# Minibinder notes: the strand face of a lipoyl-binding domain-containing protein

## The site and the starting binder

The target is a bacterial lipoyl-binding domain-containing protein, and the binder is an 80-residue helical minibinder. The chemical problem is a mixed surface. Much of the site is a sheet whose exposed side chains are greasy, so it asks for nonpolar cover. Around that sheet lie charged residues of both signs, a flexible loop and a positively charged helix, and these ask for polar partners in the right places. A good binder has to satisfy both without burying a charge against grease or setting like charges face to face.

Everything below about structure and binding comes from computation; none of it has been measured in the laboratory.

Target sequence: MNYVALVGEQKRQVELTELEDGKFRVVIDGRELFVDARAVADTTLSLMIDGQVYNIESELDPAGHGENFSIRGEVVNVEVLDLRSMQLRQAKTLTGGVDGPAEIAAPMPGKIVAILVEEGQQVEEGQGLVVVEAMKMENELKSPRAGVVKNLTAQKDATVESGLVLCVIE

Starting binder sequence: SLSELAGALAPLIRIVLGKNPRGVNLYRRAFRRAGDNIEQLEYILSQVLAIIEEAEEETEAVRLFKELAREIMRRIQALQ

Modelled complex:
Amino acid sequence: MNYVALVGEQKRQVELTELEDGKFRVVIDGRELFVDARAVADTTLSLMIDGQVYNIESELDPAGHGENFSIRGEVVNVEVLDLRSMQLRQAKTLTGGVDGPAEIAAPMPGKIVAILVEEGQQVEEGQGLVVVEAMKMENELKSPRAGVVKNLTAQKDATVESGLVLCVIE
Amino acid sequence: SLSELAGALAPLIRIVLGKNPRGVNLYRRAFRRAGDNIEQLEYILSQVLAIIEEAEEETEAVRLFKELAREIMRRIQALQ
Repeated sequence: MNYVALVGEQKRQVELTELEDGKFRVVIDGRELFVDARAVADTTLSLMIDGQVYNIESELDPAGHGENFSIRGEVVNVEVLDLRSMQLRQAKTLTGGVDGPAEIAAPMPGKIVAILVEEGQQVEEGQGLVVVEAMKMENELKSPRAGVVKNLTAQKDATVESGLVLCVIE
Repeated sequence: SLSELAGALAPLIRIVLGKNPRGVNLYRRAFRRAGDNIEQLEYILSQVLAIIEEAEEETEAVRLFKELAREIMRRIQALQ
């Protein structure tokens, strides 16, 4: 895995490879480290590097992006710079507003694995409509209100893009 | 040193905690603290989805992260 990390205000090139369970090869700006890592509590990680042990307390940054790590009394902010967060903003799409027909759109790119309703079917609020698999996770899309299924374009095994309208509840 | 490690900490924690059922509690706490802040919710979701995508098998930890991802997505939907 290769990425750019923003450490404070400095960008660092990082390559991370898991060699065995909990054992990693880390390359940071061309310098190589071997890390043995274990979870020791809900938010605490123990790292061993060259016989030295570091206890890392982590917290997602409550005021912004990234994570805060507490290491031997020092706090470091780290943000991983990638496109996944931007893609998720574009995928936030679902269900129509309070007014007008409710459009049921795919929340992210994925594959339709089940269709639970038919064109013209009456549905209740919270009733399952379509199951979309994305990132190894099934997401059941539910009707936001009672109504009739219209424009059902979902097809089992079809690949869908973020924001593709799969049906409308009227 | 701290400088050498800092850049790897976020992905390391995701991988190690993603294998531990208790690891979901870091992200669940962050979810509770994010409230209705969509930008924060999207960030948390991206981290949880990365854990799910990187998982090699369907463990109890993965199941809990999937449940959390669904909760976050429902919150984001409700806010739009």

In the starting model, binder helix 1 lies across the target's strands, near F24, L45, F69 and I71. Helix 2 reaches L60 and E59, helix 3 runs beside the target helix that carries R84, R89 and K92, and helix 4 sits near M137. Each round edits the parent sequence, meaning the design with the best prediction so far.

## Helix 1 on the sheet

Round 1 combines E4L with A69T. E4, near the start of helix 1, forms a salt bridge with target R31, while A69 on helix 4 packs against target M137. With E4L and A69T, the binder is predicted to bind the target about as tightly as before. L4 now packs on target I28 and R31, whereas T69 has no lasting contact. Leucine's nonpolar contact may make up for the lost charge pair. The parent sequence is unchanged.

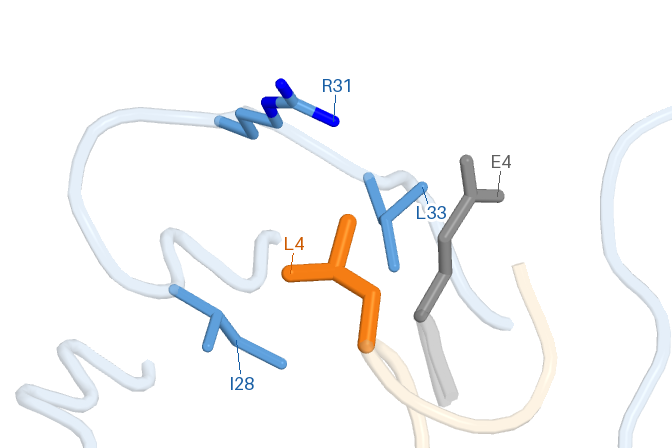
Close-up of E4L, with the old side chain in gray, the new one in orange and target residues I28, R31 and L33 in blue. These views use one predicted model apiece and draw its polar contacts as dashes; the text goes by what most predictions agree on, which may be fewer bonds.

Round 2 combines L9M with K19L, both on helix 1. L9 packs on target I56, F69 and I71, and K19 makes salt bridges with target E18 and D21. Introduced into the binder, L9M and K19L give a predicted affinity that is compromised. The model offers no reliable placement for either new side chain. Leucine at 19 cannot pair with the two acids, which may contribute, but the pair cannot be split. Neither edit is kept.

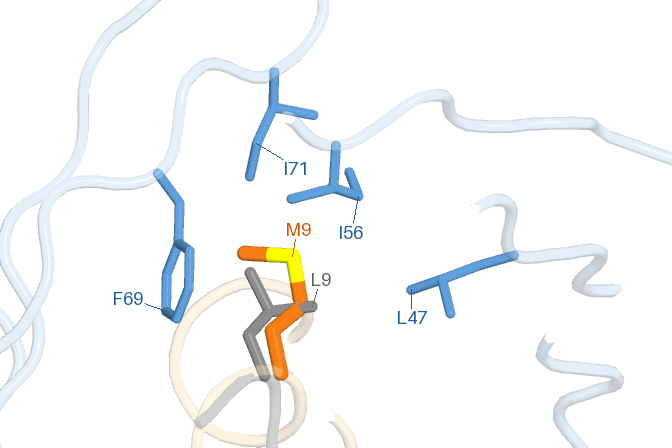
Close-up of L9M, with target residues L47, I56, F69 and I71.

## Helix 3 beside the target helix

Round 3 is E54I. E54, late in helix 3, only grazes target M1. The E54I variant, set against the parent sequence, is predicted to be an equivalent binder of the target. I54 grazes M1 just as its predecessor does. Elsewhere, binder R14 gains a salt bridge with target D82, while E39 loses its contacts with H65. A residue this marginal probably has little influence either way. The parent sequence stays as it is.

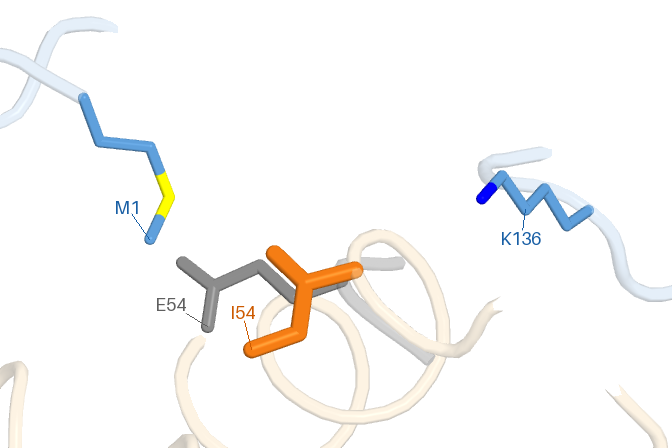
Close-up of E54I, with target residues M1 and K136.

Round 4 is E42M. E42, on helix 3, packs on target R89 and K92 and forms a salt bridge with K92. Incorporating E42M is not expected to alter affinity. M42 still packs on K92, but the salt bridge is gone, as is the contact between binder L45 and target L88. Methionine's flexible nonpolar chain may compensate for the missing charge pair. The edit is not carried forward.

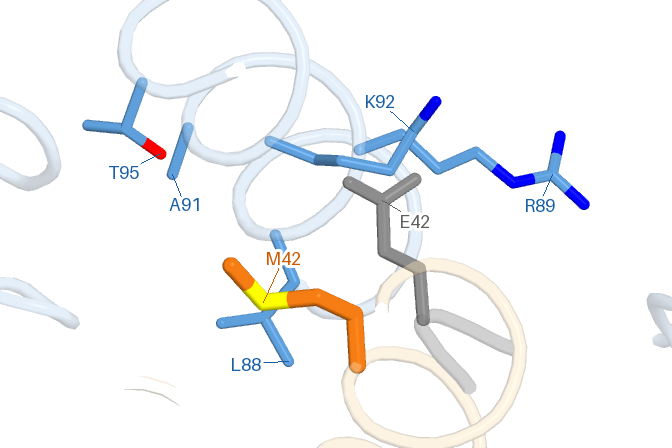
Close-up of E42M, with target residues L88, R89, A91, K92 and T95.

Round 5 combines A50I on helix 3 with M73R on helix 4. A50 has no lasting target contact; M73 packs on target M137 and N139. With A50I and M73R, the binder is predicted to bind the target more tightly. I50 brushes target D82 and S85, while R73 settles on nothing. The backbone of binder A8 gains a hydrogen bond to target Y3, but several helix 3 contacts disappear. These contacts do not explain the gain, and the round cannot say which edit earns it. Both enter the parent sequence.

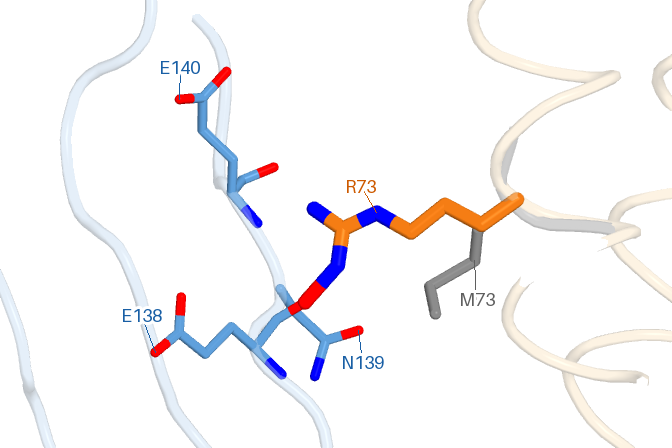
Close-up of M73R, with the old binder laid onto the new pose and target residues E138, N139 and E140.

Round 6 combines E39H with S46K, both on helix 3. In the current parent sequence, E39 lightly touches target H65, and S46 lightly touches target S85 and L88. Introduced into the binder, E39H and S46K give a predicted affinity that is compromised. H39 shifts to graze A63 and G64, K46 keeps only a slight touch on S85, and binder L26 and Y27 lose their packing on target L60. One edit removes a negative charge and the other adds a positive one, an unpromising change beside a helix carrying R84, R89 and K92. Neither is kept.

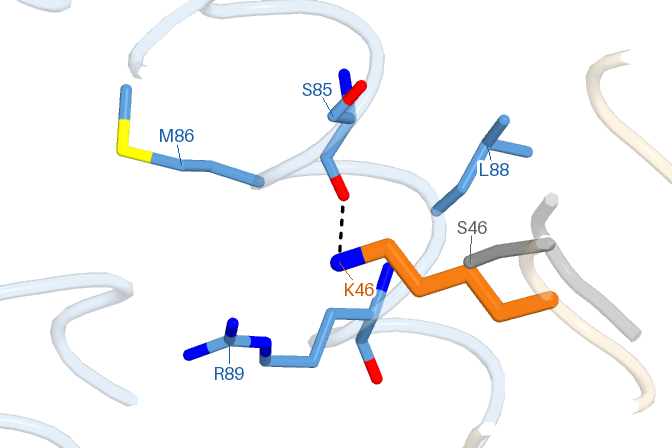
Close-up of S46K, with target residues S85, M86, L88 and R89.

## The two ends of helix 1, with helix 4

Round 7 combines K19E with R73L. K19, at the end of helix 1, holds its salt bridges with target E18 and D21; R73, on helix 4, has no steady partner. The K19E and R73L variant, set against the parent sequence, is predicted to be a weaker binder of the target. Neither new side chain can be placed with confidence. Glutamate at 19 would bring a negative charge towards two acids, a likely source of repulsion, although the share owed to R73L is unknown. The parent sequence stands.

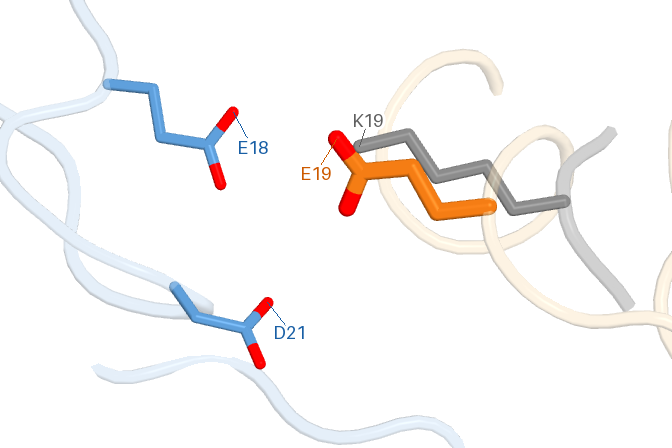
Close-up of K19E, with target residues E18 and D21.

Round 8 combines E4W with I13S on helix 1. E4 packs on target I28 and pairs with R31, and I13 packs on target L45 and F69. Incorporating E4W and I13S is predicted to boost affinity. W4 packs on R31 and L33, while S13 forms a hydrogen bond to target E67 and still packs on F69. Tryptophan's broad aromatic surface and serine's polar group both look suited to their new neighbors, though the round does not separate them. Both edits join the parent sequence.

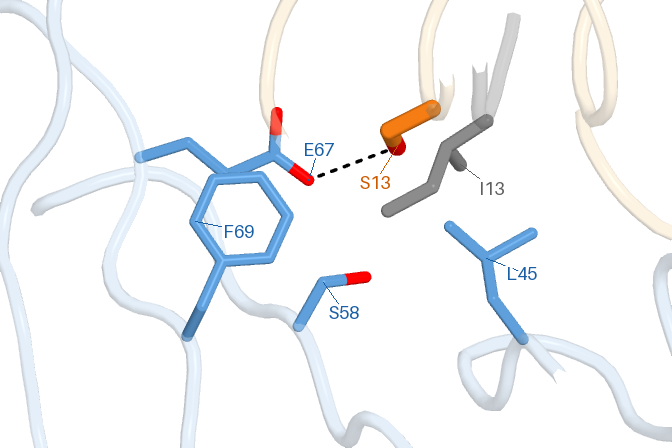
Close-up of I13S, with target residues L45, S58, E67 and F69.

Round 9 combines W4E with R73M. W4 packs on target R31 and L33, and R73 now lies near target K92, which has the same charge. With W4E and R73M, the binder is predicted to bind the target less tightly. E4 recovers the salt bridge with R31, and M73 packs on target M108, M137 and N139. Despite these gains, the cover over L33 is gone, which may matter more than the regained charge pair. The two edits remain entangled, and neither is kept.

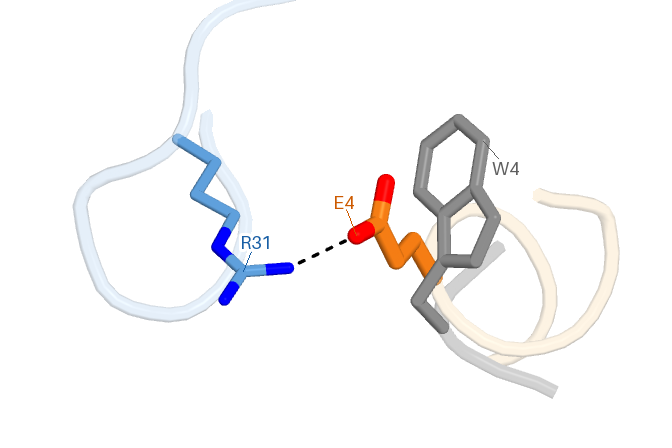
Close-up of W4E, with the old binder laid onto the new pose and target residue R31.

## Helix 2 at L60 and the middle of helix 1

Round 10 is A30Q. A30, on helix 2, packs on target L60. Introduced into the binder, A30Q gives a predicted affinity that is compromised. Q30 still packs on L60, and binder Y43 and I44 now join it there, but helix 1 loses contacts: P11 with V80, S13 with F69 and L17 with L45. A larger, polar side chain is probably a poorer match for leucine than a small nonpolar one. The parent sequence keeps alanine.

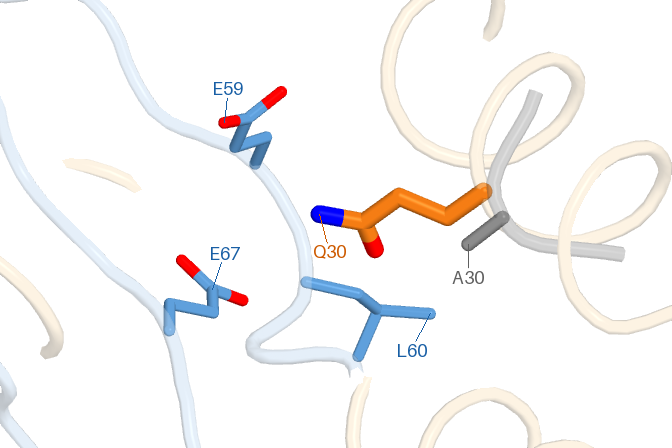
Close-up of A30Q, with target residues E59, L60 and E67.

Round 11 combines A8E on helix 1 with E54Q on helix 3. A8 packs on target I28, and E54 just reaches M1. The A8E and E54Q variant, set against the parent sequence, is predicted to be a much weaker binder of the target. E8 packs on V26 and I28, while Q54 packs on M1 and forms a hydrogen bond to Y3. A charged side chain pressed against valine and isoleucine is a plausible cause, but the edits were not tested apart. Neither is carried forward.

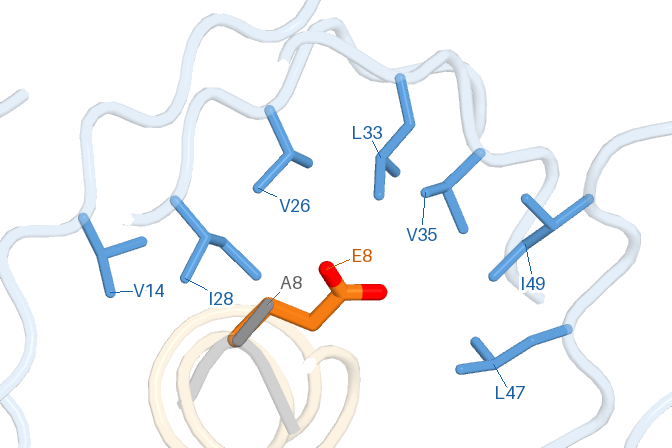
Close-up of A8E, with target residues V14, V26, I28, L33, V35, L47 and I49.

## The helix 4 tip and the L45 side of helix 1

Round 12 is Q77M. Q77, near the end of helix 4, skims target G96 and G97. Incorporating Q77M is not expected to alter affinity. M77 keeps no steady contact, and binder E42 stops packing on target T93. So slight a contact probably contributes little. The parent sequence does not change.

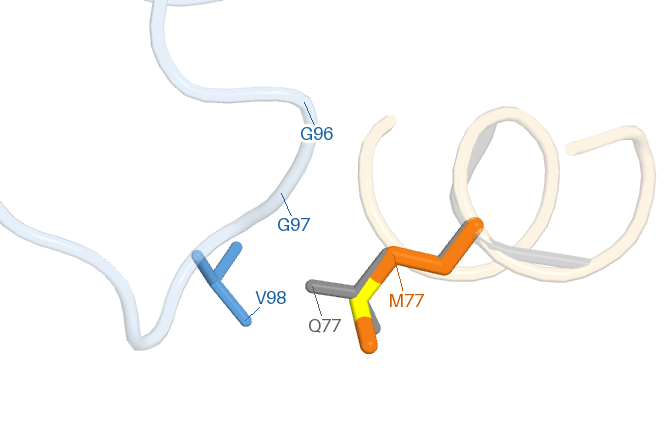
Close-up of Q77M, with target residues G96, G97 and V98.

Round 13 is V16I. V16, on helix 1, packs on target F24, A37, R38, A39 and L45. With V16I, the binder is predicted to bind the target just as tightly. I16 touches the same five residues, as might be expected when one nonpolar side chain replaces another only slightly smaller. Valine stays in the parent sequence.

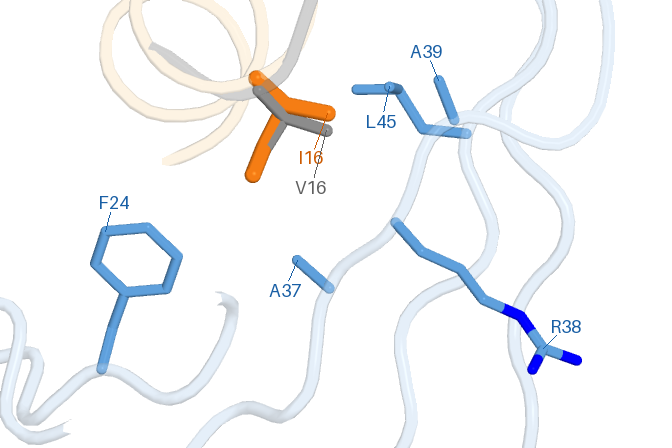
Close-up of V16I, with target residues F24, A37, R38, A39 and L45.

Round 14 is L17H. L17, next along helix 1, packs on target L45. Introduced into the binder, L17H gives a predicted affinity that is greatly improved. H17 packs on A39 instead, and V16 also lets go of L45. On helix 3, S46 packs on target S85 and I50 on D82. These modest exchanges do not account for so large a gain. The edit enters the parent sequence.

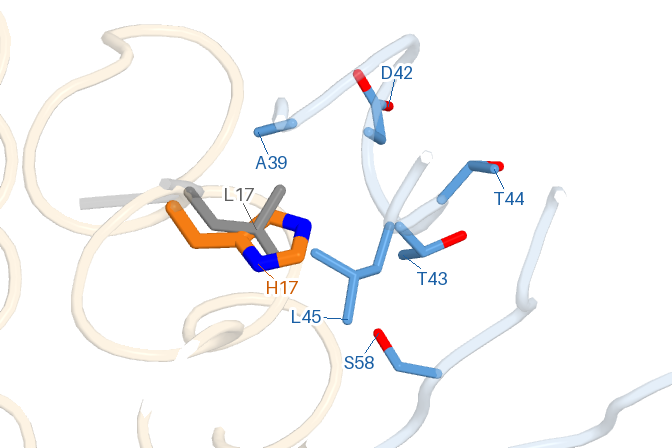
Close-up of L17H, with target residues A39, D42, T43, T44, L45 and S58.

## Helix 3 at the H65 loop

Round 15 is Y43S. Y43, on helix 3, packs on target H65 and R89 and its side chain hydrogen-bonds to the backbone of G66. The Y43S variant, set against the parent sequence, is predicted to be a weaker binder of the target. S43 hydrogen-bonds to H65 and to the backbone of G64, and it packs on H65, but contact with R89 is lost. Serine is probably too small to replace the tyrosine's aromatic surface. Tyrosine stays.

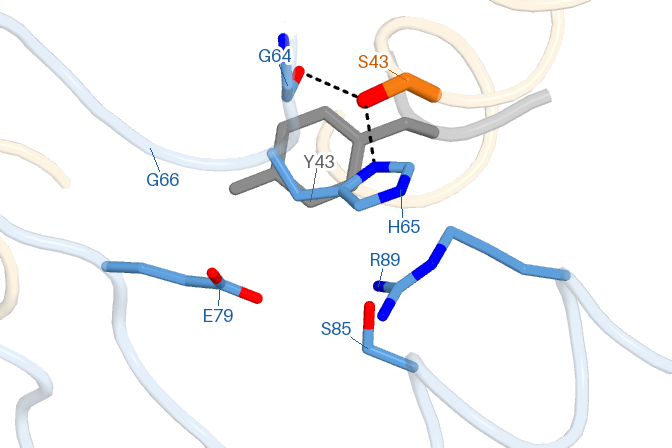
Close-up of Y43S, with target residues G64, H65, G66, E79, S85 and R89.

## What this target wants from a binder

The best design is the parent sequence after L17H. It carries E4W, I13S, L17H, A50I and M73R, and is predicted to bind far more strongly than the starting binder.

Final binder sequence: SLSWLAGALAPLSRIVHGKNPRGVNLYRRAFRRAGDNIEQLEYILSQVLIIIEEAEEETEAVRLFKELAREIRRRIQALQ

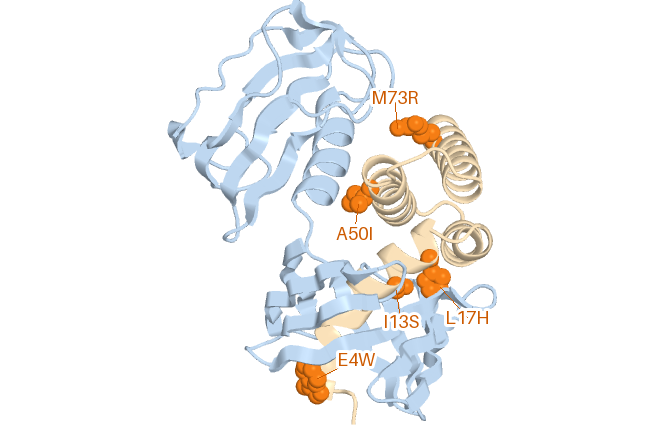
The whole final complex, with the target in pale blue, the binder in pale orange and the side chains of E4W, I13S, L17H, A50I and M73R as orange spheres.

The predictions favor a helix 1 that covers the sheet with nonpolar side chains and saves polar ones for particular spots. Position 16 accepts valine or isoleucine. Position 8 seems to need something small and uncharged, though the evidence against glutamate comes from a paired edit. Position 4 appears to favor tryptophan over R31 and L33; glutamate and leucine look interchangeable there, but every test of this position included a second edit. Serine at 13 can reach E67, with its credit shared with W4. Histidine at 17 has the clearest support, since it was tested alone, even if its contacts leave the benefit unexplained.

At the end of helix 1, lysine at 19 suits E18 and D21. Both replacements, one nonpolar and one acidic, came in pairs predicted to be weaker, so keeping the positive charge is sensible but not proven. On helix 2, small, nonpolar alanine at 30 suits L60 better than glutamine. On helix 3, tyrosine at 43 is worth keeping for H65, G66 and R89, and extra positive charge near R84 and R89 is probably best avoided, though that evidence also comes from a pair.

Positions 42, 54 and 77 tolerated the single nonpolar replacements tried there, so they offer room for change more than a route to a higher predicted affinity. Isoleucine at 50 and arginine at 73 belong to the best design, but their separate contributions remain open.